The target is major sperm protein from Steinernema.

Target sequence: MTISLTAEPTQLDIQASGGSYEVLLTNTGSERLTFKVKCNNNAFYTFKPVFGIIGVGQQKKVEVTRLYGGVSTDKMAIHYLPAPIGVYDPAEPFKQAKTFGAMPSIVDVNITAGENAIKSPDVANQNSYVPTMYDKPV

Starting minibinder: SNALELYKLNKPEIKKAKKAQKKLKKLGFKLKKKGNERGAYIAFILFLYAYRLYKEAQEFIKRYERGEIND

All structures and binding outcomes described here are computed predictions, not measurements.

What does E37K/Y41L/Q58E do to the starting binder? All three sites are in helix 2, where Y41 rests against the target's M1, I3 and P82, while E37 and Q58 make no steady contact.

Prediction: The combination is expected to help greatly, and it becomes the working design. L41 keeps the target's I3 and P82, binder F47 gains target Q96, and K37 and E58 stay off the interface. Leucine may fit this nonpolar patch better, but no single substitution can be credited.

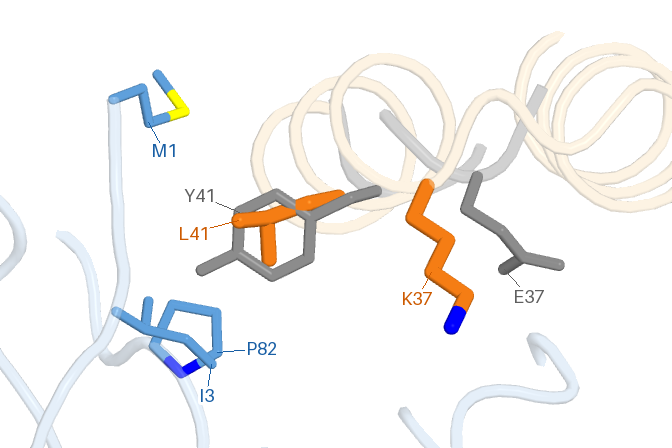
Y41L and E37K are shown with target M1, I3 and P82, with old side chains gray, new ones orange and target residues blue. Dashes in these pictures mark polar contacts in a single prediction; only those that persist from model to model count as bonds in the text.

Does E56N matter, given that the binder's E56, in helix 2, has no lasting contact with the target?

Prediction: It is predicted to strengthen binding and is carried forward. N56 makes no steady contact either, and binder R52 loses its hydrogen bond to the backbone of target G86, so the contacts do not explain the gain.

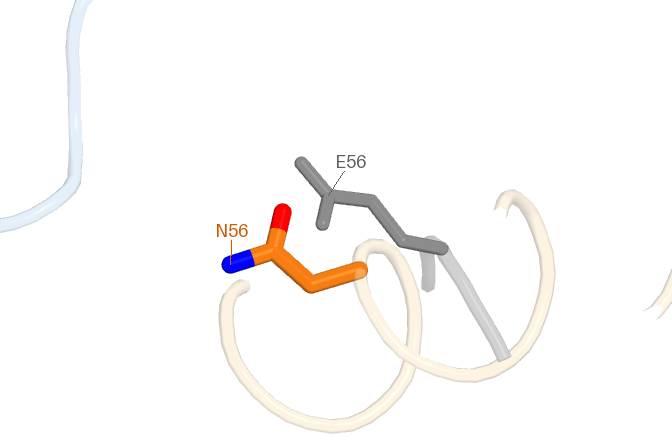
E56N is shown, with no target residue near enough to draw.

What happens with G28Y, at a helix 1 glycine that only grazes the target's F100?

Prediction: This step is expected to hurt, so glycine stays. Y28 lies against target F100 and A102, but binder K25 loses its hydrogen bond to the backbone of target T99, and binder A43 leaves F100. The added ring probably crowds its neighbors.

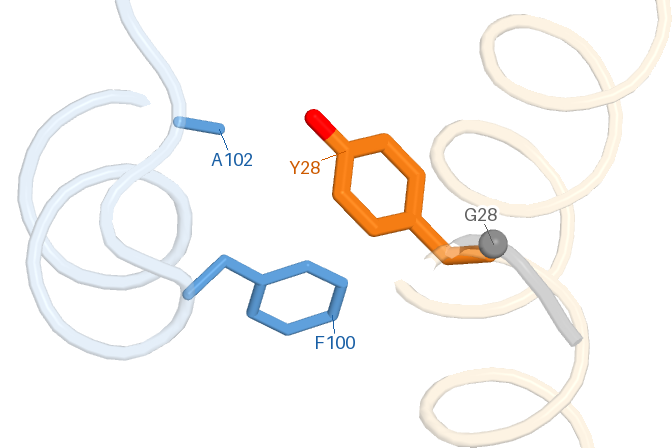
G28Y is shown beside target F100 and A102.

How does K11F/R38K/R52A fare? Binder K11, in helix 1, is off the interface. In helix 2, R38 brushes target M1, while R52 touches target G86 and forms a salt bridge with target E92.

Prediction: Binding is predicted to weaken sharply, and the set is dropped. The binder shifts, with A52 against target P84 and G86, F11 and K38 out of steady contact, and L41 pulled off its patch. The missing salt bridge is a plausible cause, though this step does not isolate it.

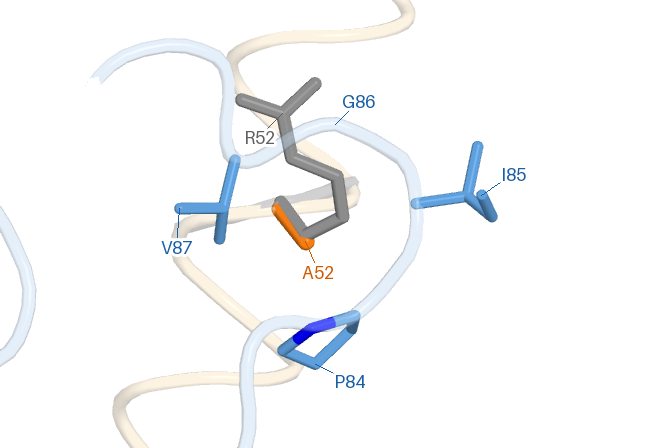
R52A is shown with target P84, I85, G86 and V87, the old binder laid onto the new pose.

What follows from L48V, which shortens a helix 2 leucine lying against the target's P82, P84, P93 and Q96?

Prediction: Little change in binding is expected, and the working design keeps leucine. V48 retains only P84, while binder Q21 gains a hydrogen bond to target Q96. A smaller nonpolar side chain seems adequate here.

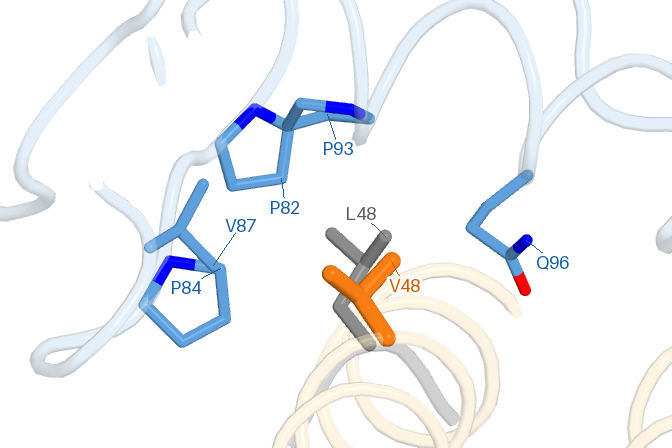
L48V is shown among target P82, P84, V87, P93 and Q96.

Does the position of a side chain's branch matter in L41I? The binder's leucine touches target I3 and P82.

Prediction: Predicted binding stays about level, so L41 remains. Isoleucine meets target M1 and I3, apparently trading one nonpolar contact for a comparable one.

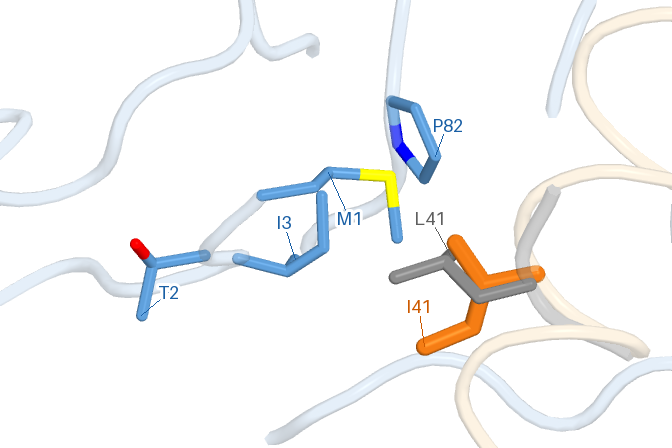
L41I is shown with target M1, T2, I3 and P82.

And what of L41F, which offers an aromatic ring where leucine meets target I3 and P82?

Prediction: The ring is predicted to weaken binding and is not kept. F41 holds only I3, and binder F44 also loses P82, although binder Y49 gains contacts with target M1, E31 and P82. A bulky, flat side chain may fit less well than a branched aliphatic one.

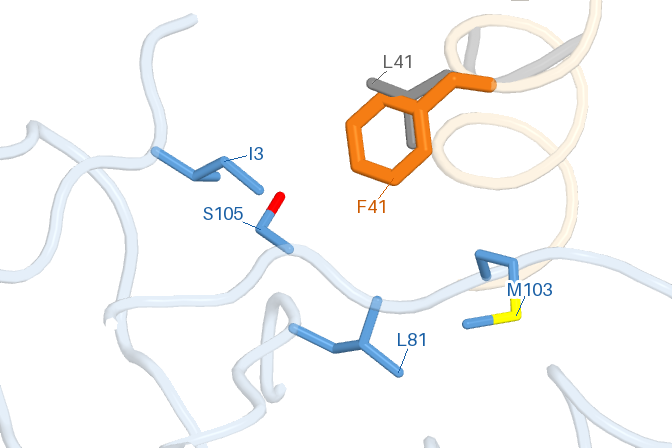
L41F is shown with target I3, L81, M103 and S105, the old binder laid onto the new pose.

What does Y51N do, replacing a helix 2 tyrosine that lies along the target's E92 and Q96?

Prediction: It is expected to hurt badly, and tyrosine stays. N51 still touches Q96 and even forms a hydrogen bond with E92. That bond probably cannot make up for the broad surface of the ring.

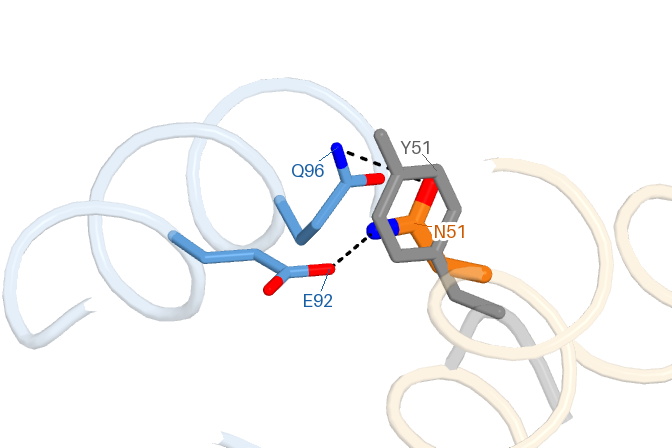
Y51N is shown next to target E92 and Q96.

How does the binder respond to R38Y/F47T/Y51Q in helix 2? R38 skims target M1, F47 sits against target Q96, T99 and F100, and Y51 covers target E92 and Q96.

Prediction: A large weakening is predicted, leaving the working design unchanged. The variant cannot be placed reliably on the target, so its contacts are unknown. Losing two interface rings is a likely reason, but the blame cannot be divided.

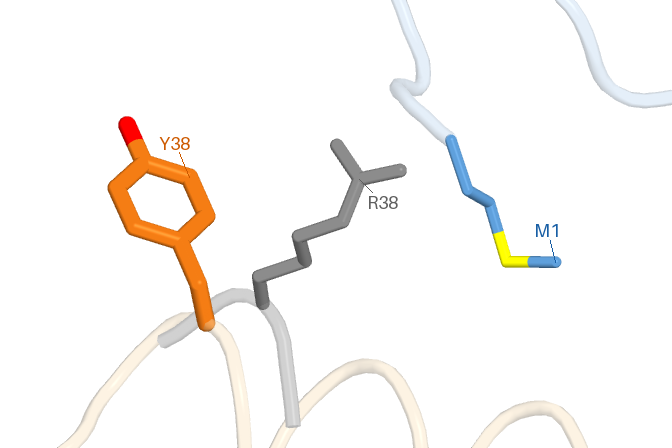
R38Y is shown near target M1, the variant laid onto the earlier design's pose.

What if L48E brings a charge to where the binder's leucine meets target P82, P84, P93 and Q96?

Prediction: Glutamate is expected to hurt severely and is discarded. No dependable binding arrangement emerges. Since valine is tolerated, the trouble is probably the cost of burying a charge among prolines.

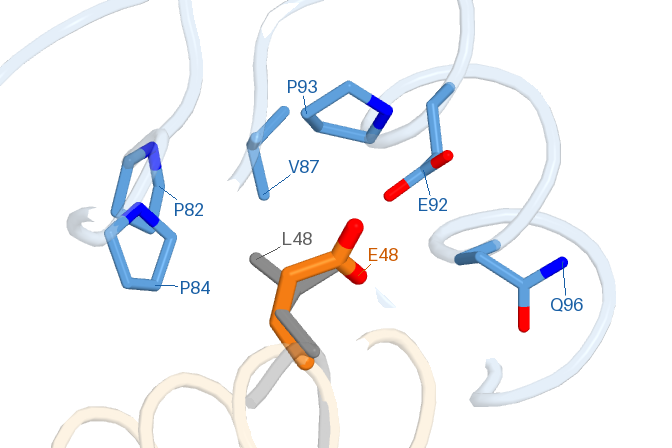
L48E is shown with target P82, P84, V87, E92, P93 and Q96, the variant laid onto the earlier design's pose.

Where does Y51K/R52A/K55H lead? In helix 2, Y51 touches target E92 and Q96, R52 touches target G86 and pairs with E92, and K55 has no steady partner.

Prediction: Together these are predicted to weaken binding greatly, and none is kept. The binder's placement becomes uncertain, perhaps because both side chains that engage E92 are replaced at once.

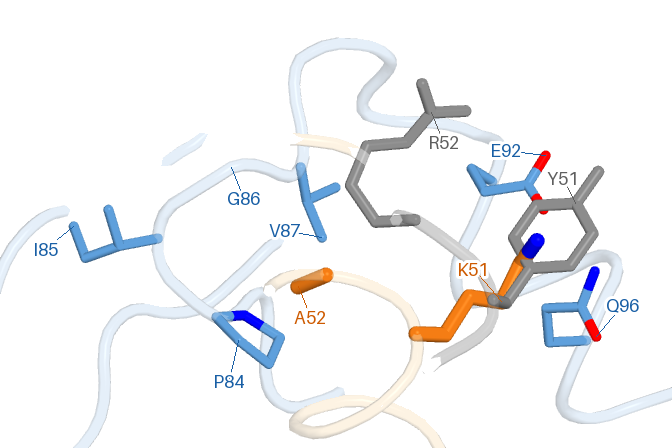
R52A and Y51K are shown with target P84, I85, G86, V87, E92 and Q96.

What is the effect of L24I/F47D/L48S? Binder L24, in helix 1, just reaches target F100. F47 contacts the target's Q96, T99 and F100, and L48 its P82, P84, P93 and Q96.

Prediction: This step is expected to hurt a great deal and is set aside. No trustworthy pose is found. Small polar residues at 47 and 48 likely strip away the nonpolar center of the interface, though their separate effects are unknown.

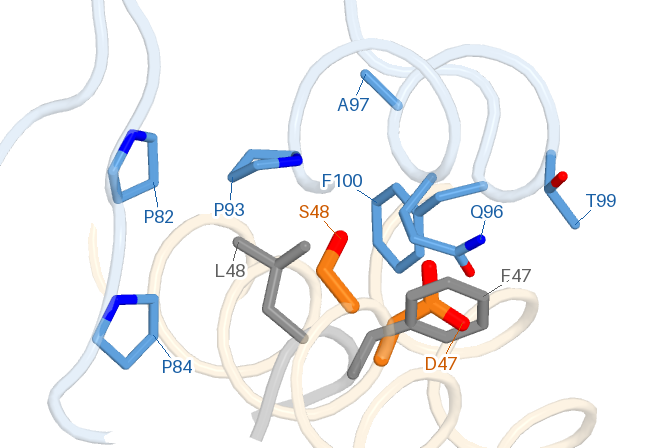
L48S and F47D are shown with target P82, P84, P93, Q96, A97, T99 and F100, the variant laid onto the earlier design's pose.

What comes of R52G, which removes the binder side chain that touches target G86 and pairs with target E92?

Prediction: Much weaker binding is predicted, so arginine remains. G52 only brushes target I85, G86 and V87, and the binder shifts, losing the contacts of L41 and the hydrogen bond from K25. The lost salt bridge probably matters, and glycine may also loosen the helix.

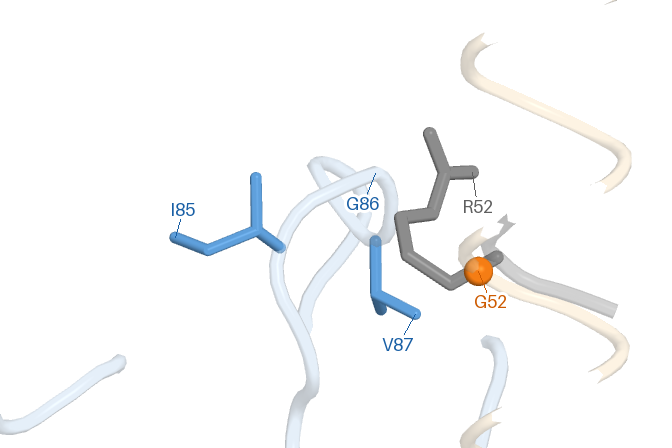
R52G is shown with target I85, G86 and V87, the old binder laid onto the new pose.

How does L41R play out, at the binder leucine resting on target I3 and P82?

Prediction: Arginine is expected to hurt greatly and is not adopted. The variant has no well-defined place on the target. A long, charged side chain presumably suits this nonpolar patch poorly.

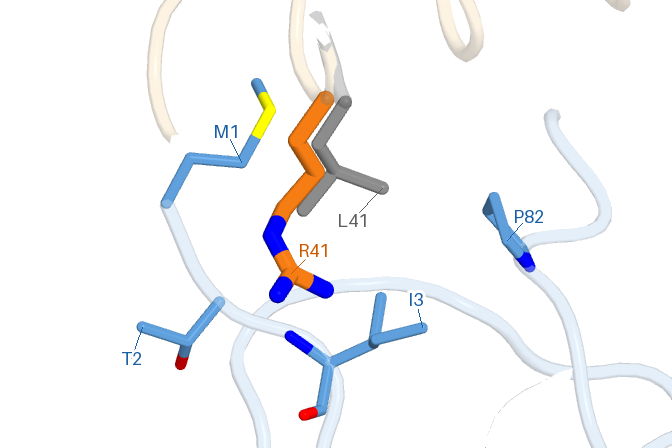
L41R is shown with target M1, T2, I3 and P82, the variant laid onto the earlier design's pose.

What does R52A do on its own? The binder's arginine lies against target G86 and forms the salt bridge to target E92.

Prediction: Even alone, it is predicted to weaken binding sharply, and R52 stays. A52 still touches G86, and binder Y51 gains a hydrogen bond to E92, but the salt bridge is gone. Alanine favors helices, so the loss of arginine's charge and reach is the likelier explanation for both this result and that of glycine.

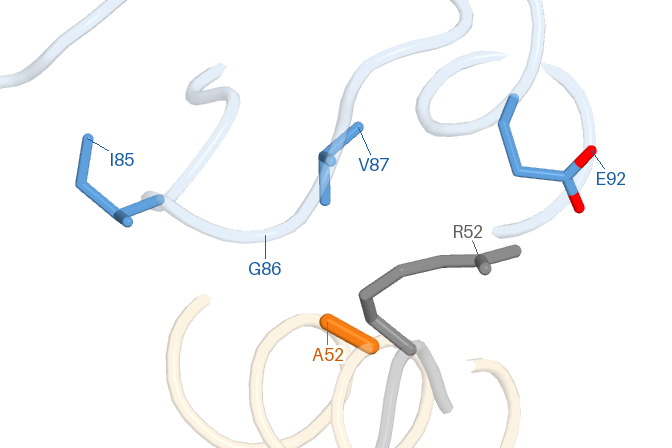
R52A is shown beside target I85, G86, V87 and E92.

Does N70D make a difference, at a binder loop residue with no steady target contact?

Prediction: Binding is expected to be essentially unchanged, and N70 is retained. Aspartate also stays clear of the target, which may be why its charge matters little.

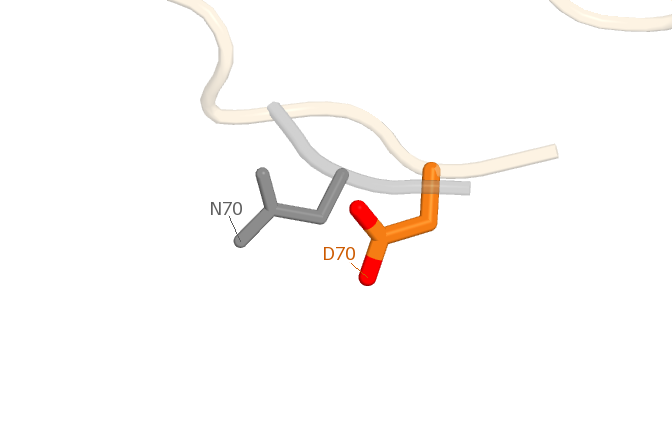
N70D is shown, with no target residue close enough to appear.

What about E13I, which replaces a helix 1 glutamate that has no regular partner on the target?

Prediction: The substitution is expected to help and joins the working design. I13 has no steady target contact either, so the contacts offer no explanation.

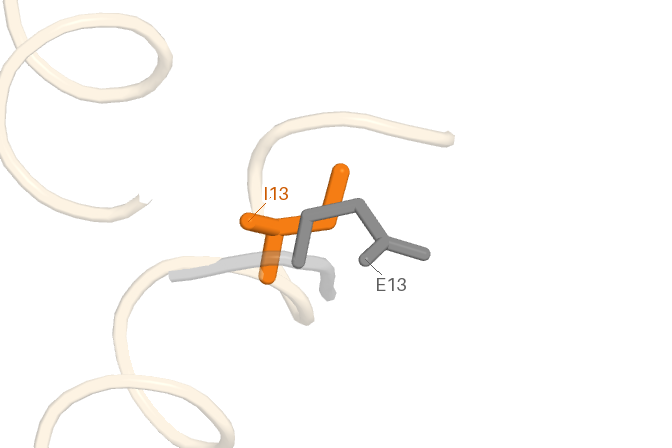
E13I is shown, with no target residue within drawing range.

With I13 in place, how does G28Y fare? The binder's glycine still only grazes target F100.

Prediction: Here it is predicted to weaken binding greatly, and glycine is kept. Y28 again reaches target F100 and A102, while the binder loses the K25 hydrogen bond, the contact of A43 with F100, and now that of F47 with target T99. Bulk at this site seems to displace more useful contacts than it adds.

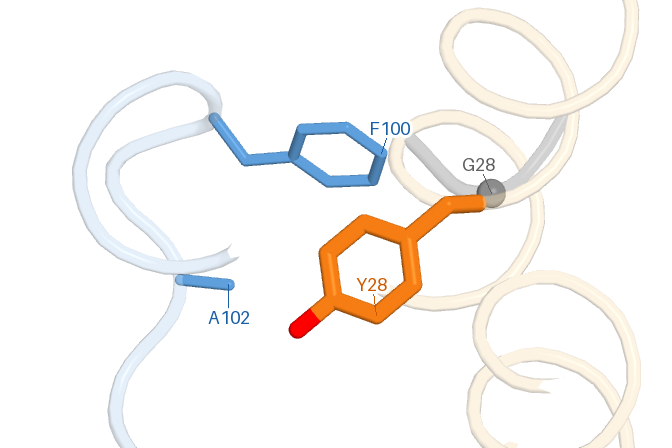
G28Y is shown with target F100 and A102.

What happens when Y51K alone puts a positive charge where the binder's tyrosine meets target E92 and Q96?

Prediction: Lysine is expected to hurt badly and is not carried forward. K51 touches only Q96, and binder R52 loses its salt bridge with E92. Taken with Y51N, this suggests that the ring's packing is worth more than a potential polar partner for E92.

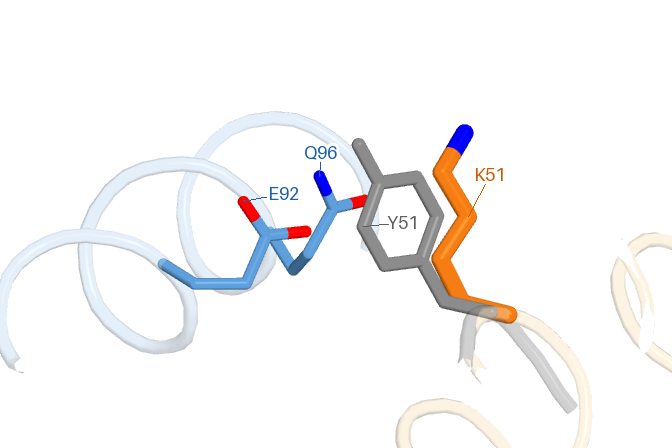
Y51K is shown alongside target E92 and Q96.

The best design overall carries E13I/E37K/Y41L/E56N/Q58E. It is predicted to bind far more strongly than the start, and its interface is modelled with confidence.

Final sequence: SNALELYKLNKPIIKKAKKAQKKLKKLGFKLKKKGNKRGALIAFILFLYAYRLYKNAEEFIKRYERGEIND

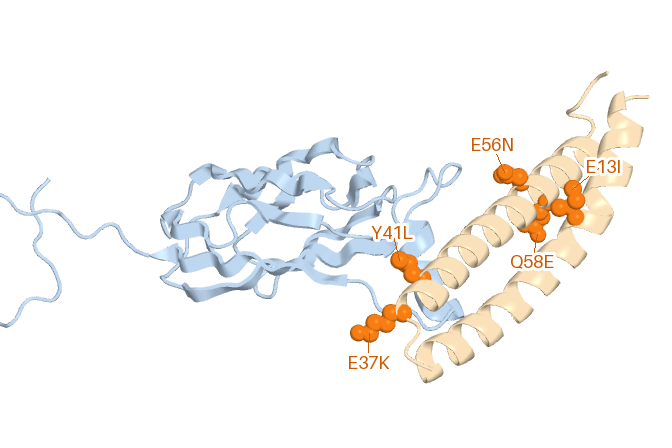
The final complex is shown with the target pale blue, the binder pale orange and the side chains that differ from the start as orange spheres.

For this target, the predictions favor a largely nonpolar face on binder helix 2. Position 41 suits leucine or isoleucine near target I3, with phenylalanine predicted to be worse and arginine much worse. Position 48 suits leucine or valine against target P84, and glutamate should be avoided there. Tyrosine at 51, lying over target E92 and Q96, and arginine at 52, paired with E92, are strongly favored over every replacement tried.

Binder F44 and F47 both rest on target F100 and look worth keeping, although F44 is never varied and F47 changes only alongside other residues. In helix 1, the predictions favor glycine over tyrosine at 28, preserving the hydrogen bond from K25 to the backbone of target T99, while K32 bonds to the backbone of target G101. Away from the interface, I13 and N56 are expected to help for reasons the contacts do not reveal.